# Mutations in a minibinder against a DUF4406 domain-containing protein

The target was a DUF4406 domain-containing protein. Its binding site combined a hydrophobic strand surface around Leu7 and Leu45, helical patches around Trp37, Phe40, Trp51 and Val56, and polar side chains such as Arg79 and His83. An 87-residue minibinder faced this site mainly through its third and fourth helices.

Target sequence: MTDKPLLILIAGPYRSGAGGDPRAMAANLARLEAAAWPVFAAGHLPVIGEWVALPVLRSAGAGPTDPLADRVLYPTADRLLAHCDAVLRLPGDSAGADQDVATARRRGLPVYRDPAEIPRRTPQETA

Starting binder sequence: SYRDEVLEAFGDEELAEEFAEAFGDEDDEFGRRFISRMALLYREIRELVEELGLDDETARRVAREVFRFMLGYAKRYRELLERRRRQ

Here is the predicted structure of the unmutated complex.
């Protein structure tokens, strides 16, 4: 356990199960983002690969269903995870999220399944 | 100072001002961790963008977007701590 803010990768479905439907992907992204606040509230820092990958894809003139997407989304997740202290794995089928968990386990990093499992950080000098 | 740290990491006076205004000096550990992690993300964004043949302006634009998005949550966290302190 540490009193330091952890960097936590939130991993879960984005394209998986969406069938290329923009609304379904937006709903998946909203679920990922909904987990961000509980991580902040526990005193830690969340990251979501899509926060980086989607603006990069957009700058390249591509969307999440473009053939380029695999070359951006997966390497982005790998790059972010290299700096993370833990993974929060949200429910749902996702090959990318499964790979993130496998990588985290190989590195001995905690894998949380529910935000409530994340240890709450107590600020050192709160008063 | 946070302003100097953000400016050194990002070279962006507007981001430095926004962060310093929001954080001051009271939450040193969290603020420093926030800045250091955003700087790492910026480095990764620059490398990714370069691999794709996109320009450095794109990397800076994406990094600013991520930073501002995260800053919104961080401000909310600071407000939460203030409410807890008063209670």
């Amino acid at each position: 356990m540490t009193d330091k803010p952890l960097l936590i990768l939130i991993a879960g479905p984005y394209r998986s199960g969406a069938g290329g439907d923009p609304r379904a992907m937006a709903a998946n992204l909203a679920r990922l983002e909904a987990a961000a606040w509980p991580v902040f509230a526990a005193g830690h820092l969340p990251v979501i690969g899509e926060w980086v990958a989607l603006p990069v894809l957009r700058s390249a003139g591509a969307g999440p269903t473009d053939p380029l997407a695999d070359r951006v989304l997966y390497p982005t997740a790998d790059r972010l995870l290299a700096h993370c202290d833990a993974v929060l794995r949200l429910p749902g089928d996702s090959a990318g999220a499964d790979q993130d968990v496998a990588t985290a386990r190989r590195r001995g990093l905690p894998v949380y399944r529910d935000p409530a499992e994340i240890p709450r950080r107590t600020p050192q000098e709160t008063a | 100072s946070y302003r100097d740290e953000v400016l050194e990491a990002f070279g962006d006076e507007e981001l430095a001002e926004e962060f310093a205004e929001a954080f001051g000096d009271e939450d040193d550990e969290f603020g420093r961790r926030f800045i250091s992690r955003m700087a790492l993300l910026y480095r990764e964004i620059r490398e990714l963008v370069e691999e794709l043949g996109l320009d450095d302006e794109t990397a800076r634009r994406v990094a600013r977007e991520v930073f501002r998005f995260m800053l919104g949550y961080a401000k909310r966290y600071r407000e939460l701590l203030e409410r807890r302190r008063r209670q």

All structures and outcomes were computed, and none was confirmed by experiment. Each mutant was built on and compared with the running best, initially the starting binder. All mutations were in the binder.

## Val66Leu/Tyr73Ala

Val66Leu/Tyr73Ala seemed to diminish predicted affinity greatly. In helix 4, Tyr73 had covered target Ala36, Trp37 and Phe40, whereas alanine reached only Phe40. Leu66 exchanged valine's contact with target Val52 for one with Trp51. Lost aromatic coverage or crowding at position 66 could have been responsible, and the mutant was discarded.

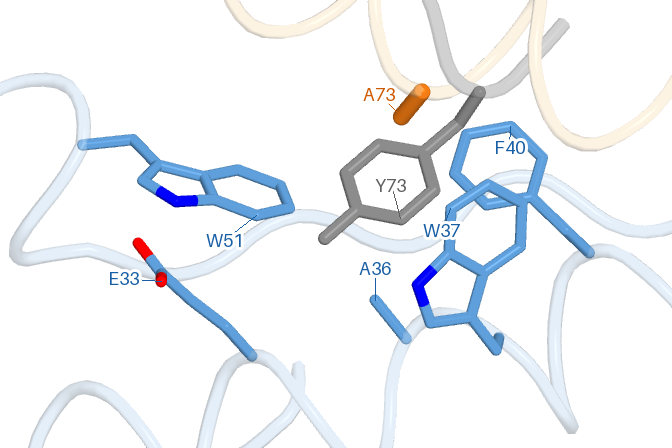
Tyr73Ala near target Ala36, Trp37 and Phe40, with the old side chain gray, the new one orange and target residues blue. These views use one predicted model apiece and draw its polar contacts as dashes; only those that persist from model to model count as bonds in the text.

## Arg33Phe

Carrying Arg33Phe, the binder was predicted to be stronger than the running best. In helix 3, arginine had formed a salt bridge with target Asp85 and a hydrogen bond to the Pro5 backbone. Phenylalanine gave up both, kept the nonpolar contacts with Pro5 and Leu45, and added Leu6 and Leu7. This hydrophobic strand surface apparently suited a ring better than a charge. The mutant became the running best.

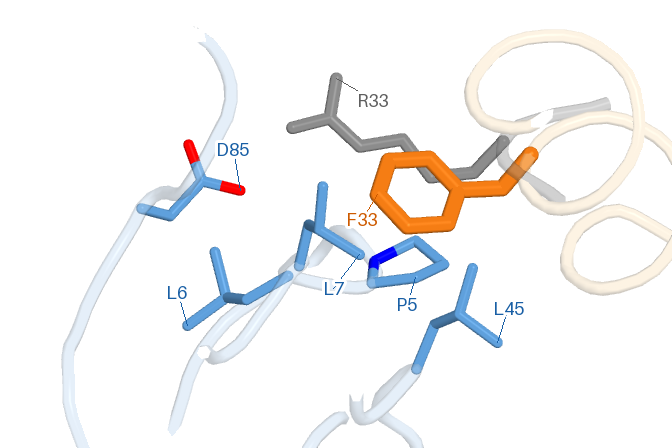
Arg33Phe beside target Pro5, Leu6, Leu7, Leu45 and Asp85.

## Phe33Trp/Arg76Trp

The main finding for Phe33Trp/Arg76Trp was that it weakened the modelled interaction. Trp33 touched the same target residues as phenylalanine, and Trp76 in helix 4 still met target Trp37. Nearby, binder Glu29 lost target Pro5 and Arg121, and binder Phe30 lost His44. The larger ring at position 33 may have displaced these neighbors, although Trp76 could also have contributed. Neither mutation was kept.

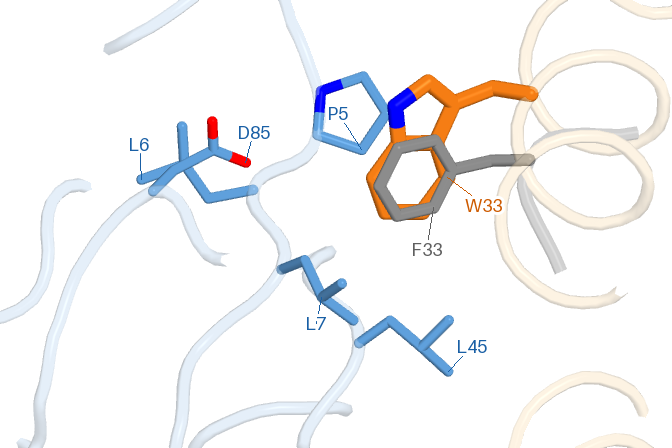
Phe33Trp beside target Pro5, Leu6, Leu7 and Leu45.

## Leu48Glu

Leu48Glu appeared to lower predicted affinity. Leu48 in helix 3 had rested against target Val56, Pro75, Thr76 and Arg79. Glutamate formed a salt bridge with Arg79 and reached Val72, but left Pro75 and Thr76. The ion pair probably did not repay the cost of placing a charge in largely nonpolar surroundings, and leucine was retained.

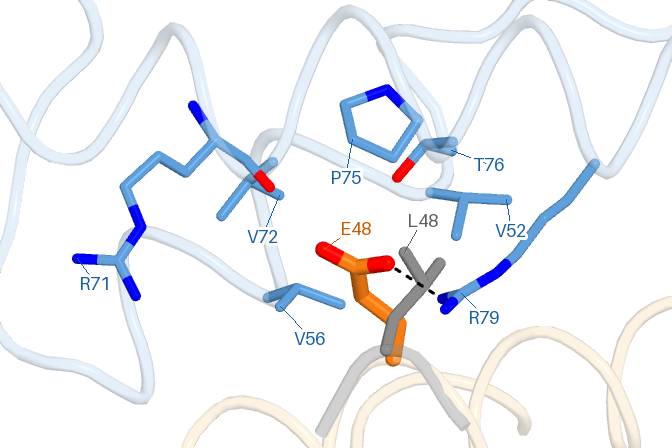
Leu48Glu among target Val56, Val72, Pro75, Thr76 and Arg79.

## Ile45Leu/Tyr73Val

With Ile45Leu/Tyr73Val, the binder was expected to be about as strong as the running best. Leu45 in helix 3 preserved isoleucine's contact with target Val52. In the running best, Tyr73 had hydrogen-bonded to target Glu33 and touched Trp37, Phe40 and Trp51, while valine met only Trp51. The contacts did not explain why this loss was tolerated. The pair was not carried forward.

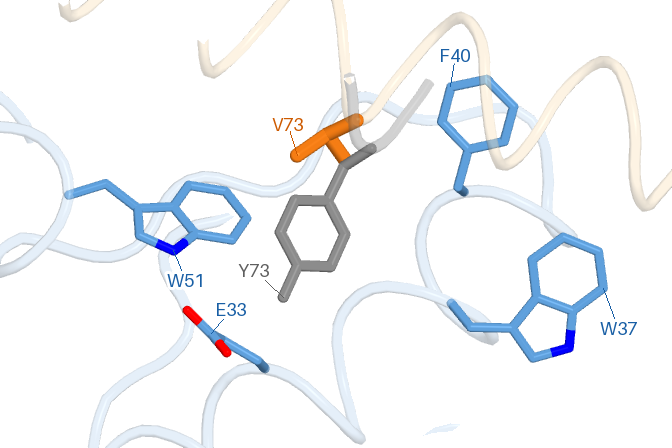
Tyr73Val near target Glu33, Trp37, Phe40 and Trp51.

## Phe33Trp/Val62Phe

The notable effect of Phe33Trp/Val62Phe was a severe weakening of the predicted interaction. Phe33 had occupied the target's strand surface, and Val62 in helix 4 had lain against target Pro55 and Val56. The mutant could not be placed reliably on the target, so its contacts were unknown. Excess bulk at either position was a plausible cause, and both mutations were dropped.

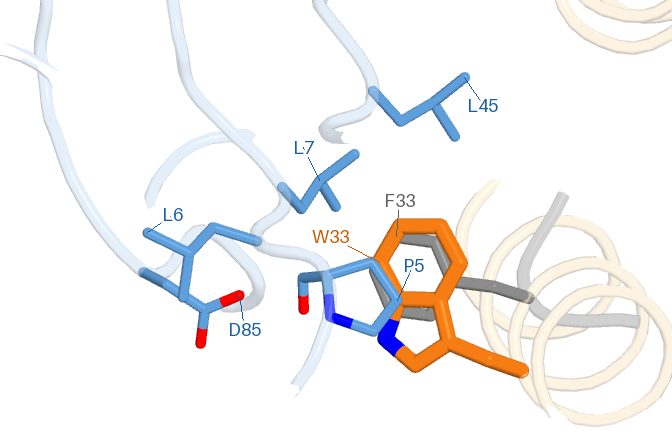
Phe33Trp with target Pro5, Leu6, Leu7 and Leu45.

## Phe34Pro

Phe34Pro seemed to reduce predicted affinity sharply. Phe34 had contacted target Leu45 from within helix 3, and the mutant yielded no trustworthy binding arrangement. Proline lacks a backbone amide hydrogen, so it probably disturbed this interface helix as well as removing a hydrophobic ring. Phenylalanine was retained.

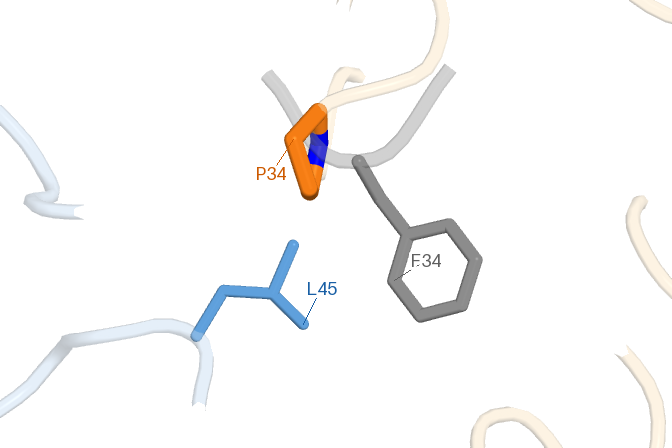
Phe34Pro near target Leu45, with the mutant laid onto the earlier design's pose.

## Phe30Lys/Glu44Trp

Carrying Phe30Lys/Glu44Trp, the binder was predicted to be far weaker than the running best. Phe30 had nestled among target Pro5, Phe40, Gly43, His44 and Leu45, a region that lysine only grazed. Further along helix 3, Trp44 touched target Arg79, Leu80 and His83 but forfeited glutamate's salt bridge to Arg79 and hydrogen bond to His83. Either loss could have been costly, and the mutant was discarded.

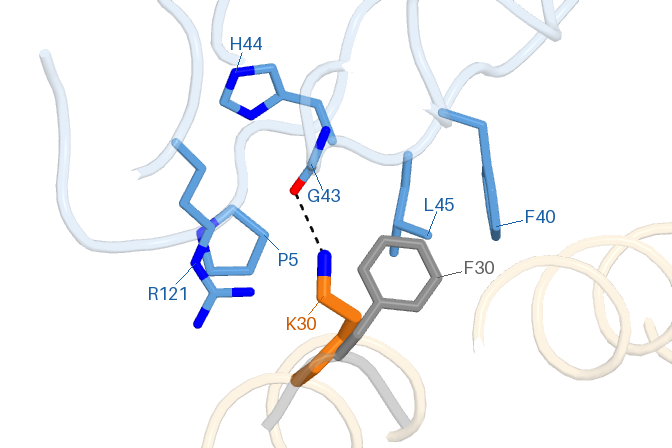
Phe30Lys near target Pro5, Phe40, Gly43, His44, Leu45 and Arg121.

## Val62Phe/Glu65Ile

What stood out for Val62Phe/Glu65Ile was a much weaker modelled interaction. Phe62 kept target Pro55 and Val56 and added Ser59. One helical turn away, Ile65 lost glutamate's salt bridge to target Arg58 and made no lasting contact. Both mutants containing Phe62 fared very poorly, which suggested limited room there, although the mutation was never tested alone. The pair was not kept.

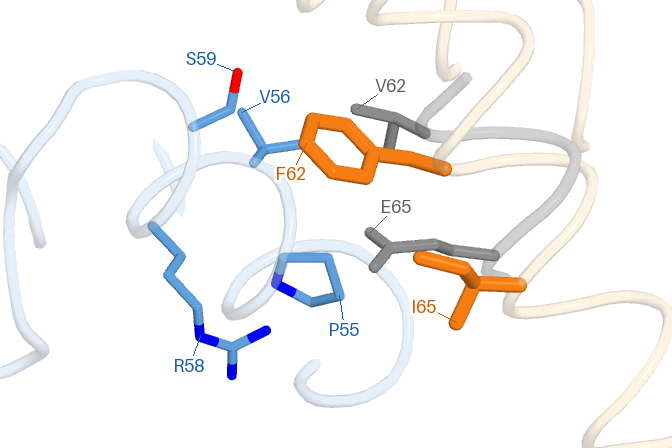
Val62Phe/Glu65Ile beside target Pro55, Val56, Arg58 and Ser59.

## Met38Phe/Phe69Ile

Met38Phe/Phe69Ile seemed to enhance predicted affinity. Position 38 in helix 3 had no persistent target contact before or after, and Ile69 in helix 4 touched target Trp51 as phenylalanine had. Elsewhere, binder Val66 gained Trp51 and binder Arg61 hydrogen-bonded to target Ser59, while some helix 3 contacts lapsed. The helices may have settled differently, but the direct contacts offered no explanation. Both mutations entered the running best.

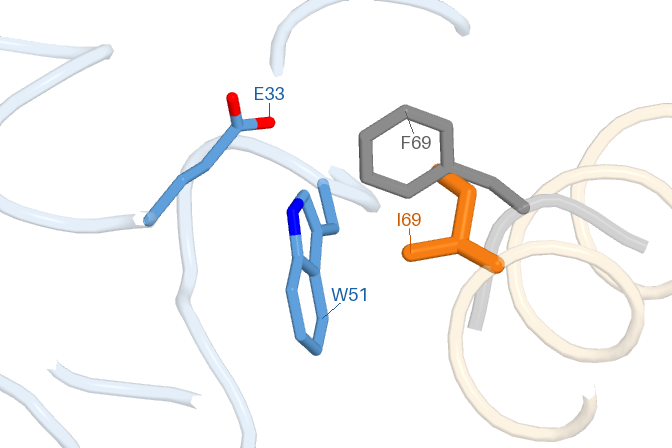
Phe69Ile near target Glu33 and Trp51.

## Glu47Ala

With Glu47Ala, the binder's predicted strength was little different from that of the running best. Glu47 in helix 3 had formed a salt bridge with target Arg79, which alanine merely brushed. The bridge was perhaps redundant, since binder Glu44 and Glu51 were also placed to pair with that arginine. The mutation was not adopted.

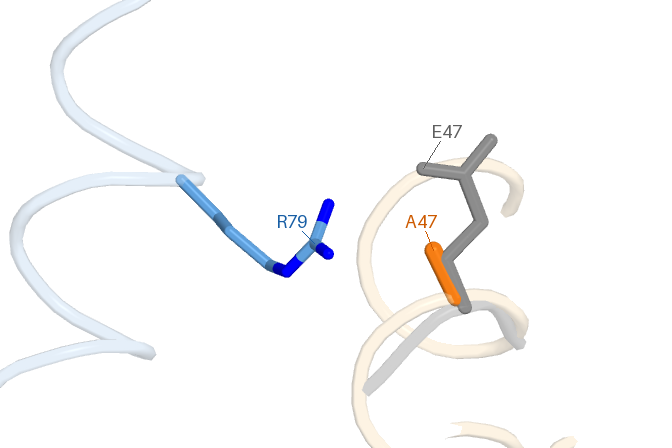
Glu47Ala beside target Arg79.

## Arg61Glu

The point to note about Arg61Glu was that it left the modelled interaction essentially unchanged. Arg61 in helix 4 had hydrogen-bonded to target Ser59, whereas glutamate found no stable partner on the target. That bond probably contributed little, as is common where water competes for polar groups. The running best stood.

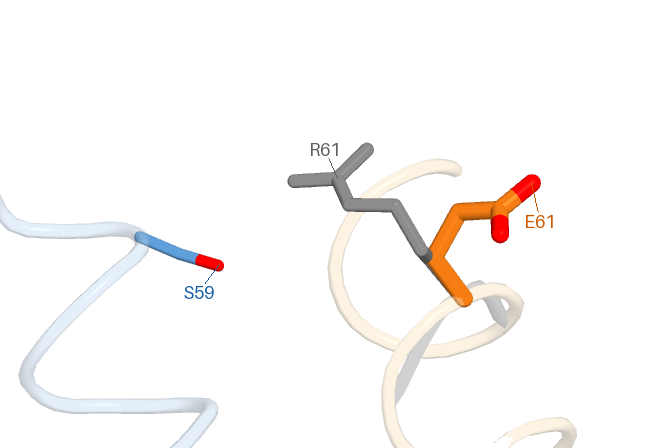
Arg61Glu near target Ser59.

## Leu48Ile/Glu65Asp

Leu48Ile/Glu65Asp appeared to leave predicted affinity intact. Ile48 kept leucine's contact with target Val56 and also met Thr76 and Arg79, consistent with this position suiting an aliphatic side chain. The shorter Asp65 lost both target Pro55 and the salt bridge to Arg58. That bridge was therefore likely dispensable, unless the two changes offset each other. Neither was carried forward.

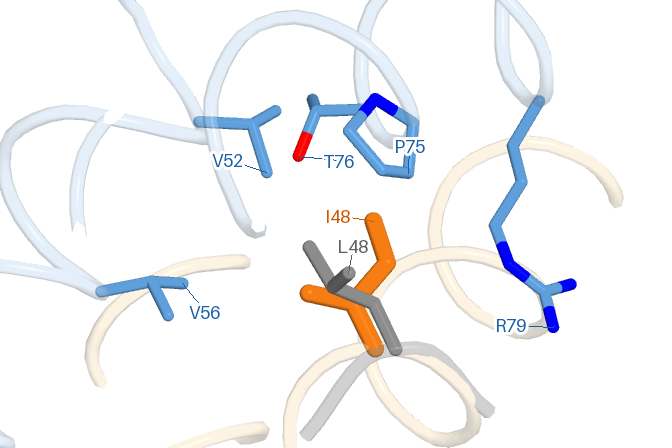
Leu48Ile among target Val56, Pro75, Thr76 and Arg79.

## Tyr77His/Arg85Met

Carrying Tyr77His/Arg85Met, the binder was expected to roughly match the running best. In helix 4, His77 remained against target Trp37 and Phe40 but lost tyrosine's contacts with Ala41 and Gly43. Neither residue at binder position 85 consistently engaged the target. A smaller ring at position 77 apparently preserved the useful aromatic contacts. The running best was unchanged.

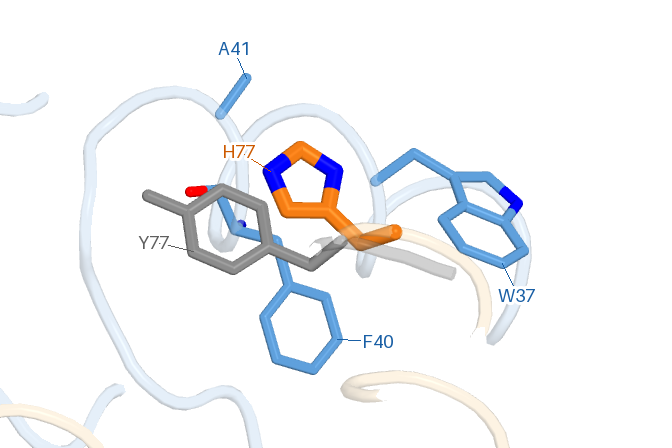
Tyr77His beside target Trp37, Phe40 and Ala41, with the old binder laid onto the new pose.

## Glu51Pro/Leu80Phe

The finding for Glu51Pro/Leu80Phe was that it had little effect on the predicted interaction. Pro51 gave up a salt bridge to target Arg79, and Phe80 in helix 4 touched target Trp37 as leucine had. Position 51 lay near the end of helix 3, where proline may have been less disruptive than at position 34. The pair was not adopted.

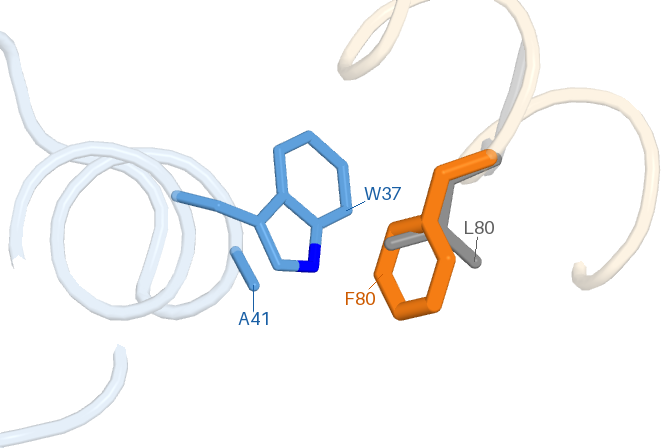
Leu80Phe near target Trp37 and Ala41.

## Glu47Gln/Tyr73Trp

Glu47Gln/Tyr73Trp seemed to raise predicted affinity. Gln47 lay against target Arg79 without the former salt bridge. Trp73 kept target Trp37, Phe40 and Trp51 and exchanged Ala36 for Glu33, while binder Leu41 and Leu48 gained contacts with the target helix bearing Arg79. The broad indole may have fitted the aromatic patch better, although its effect was not separated from that of Gln47. The mutant became the running best.

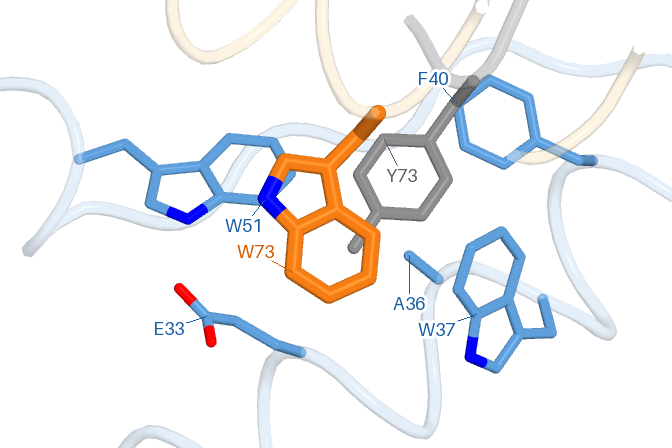
Tyr73Trp among target Glu33, Ala36, Trp37, Phe40 and Trp51.

## Leu40Glu/Val66Phe

With Leu40Glu/Val66Phe, the binder was predicted to be much weaker than the running best. Glu40 in helix 3 kept leucine's contact with target His83 and added a hydrogen bond to it. Phe66 retained target Val52, lost Pro55 and reached Val47 and Trp51. As with Leu66, extra bulk may have wedged the surfaces apart, but the new charge at position 40 could also have been costly. The mutant was discarded.

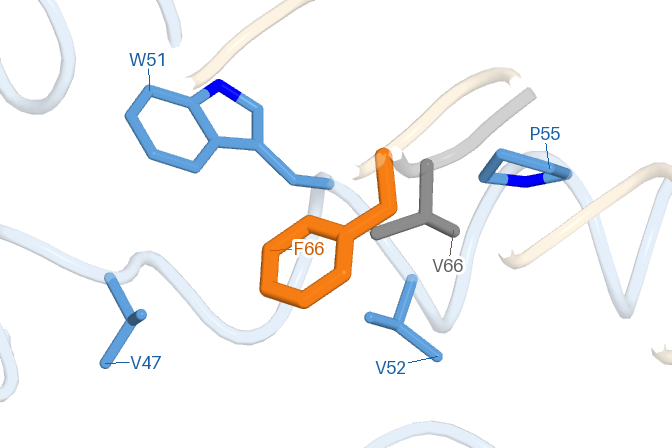
Val66Phe among target Val47, Trp51, Val52 and Pro55.

## Arg37Lys/Trp73Gln

The chief effect of Arg37Lys/Trp73Gln was to weaken the modelled interaction. Lys37 in helix 3 kept target Leu7 and added a hydrogen bond to the His83 backbone. Gln73 retained target Phe40 and Trp51 but lost Glu33 and Trp37, and binder Arg76 also parted from Trp37. A polar amide probably suited the aromatic patch poorly, though Lys37 may have contributed. Neither mutation was kept.

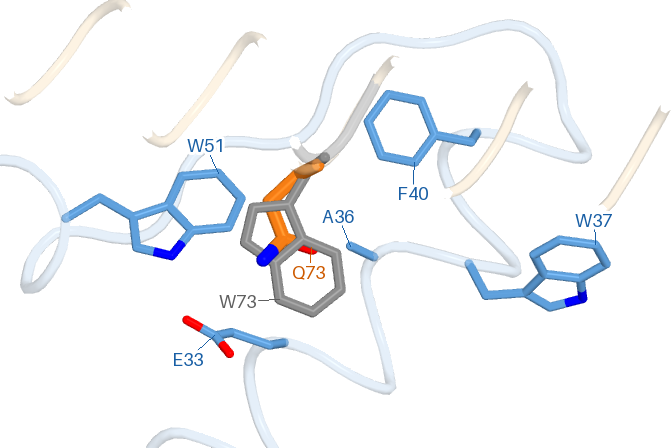
Trp73Gln near target Glu33, Trp37, Phe40 and Trp51.

## Arg33Phe/Met38Phe/Glu47Gln/Phe69Ile/Tyr73Trp

The best design overall carried these five mutations. It was predicted to bind far better than the starting binder, and its interface was modelled with confidence.

Final binder sequence: SYRDEVLEAFGDEELAEEFAEAFGDEDDEFGRFFISRFALLYREIRQLVEELGLDDETARRVAREVFRIMLGWAKRYRELLERRRRQ

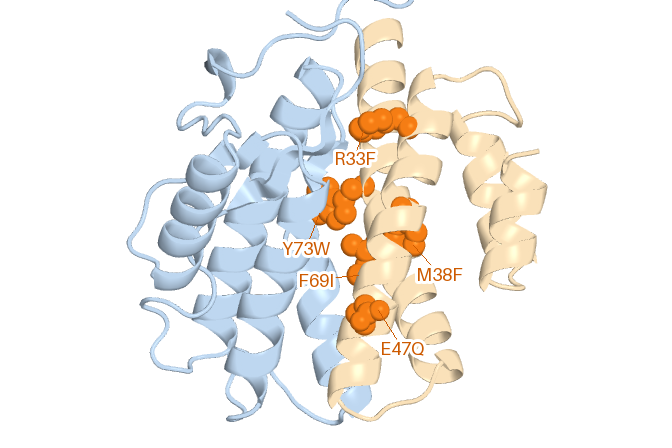
The final complex, with the target pale blue, the binder pale orange and side chains differing from the start as orange spheres.

## What the target wants from a binder

The predictions favored hydrophobic side chains of well-matched size on two intact helices. In helix 3, phenylalanines at binder positions 30, 33 and 34 covered the surface around target Pro5 and Leu45, with the clearest gain at position 33. Position 48 suited leucine or isoleucine against target Val56, and Glu44 supplied polar contacts to target Arg79 and His83.

In helix 4, the favored design kept compact valines at positions 62 and 66 against target Val52, Pro55 and Val56. It presented Ile69, Trp73 and Tyr77 to the patch formed by target Trp37, Phe40 and Trp51, although valine at 73 and histidine at 77 were tolerated in double mutants. The polar contacts from binder positions 47, 51, 61 and 65 appeared individually expendable.

Single mutations argued against proline at position 34 and glutamate at 48. Less certainly, because they came in pairs, the predictions also disfavored tryptophan at 33, larger side chains at 62 or 66, alanine or glutamine at 73, and replacing Phe30 or Glu44.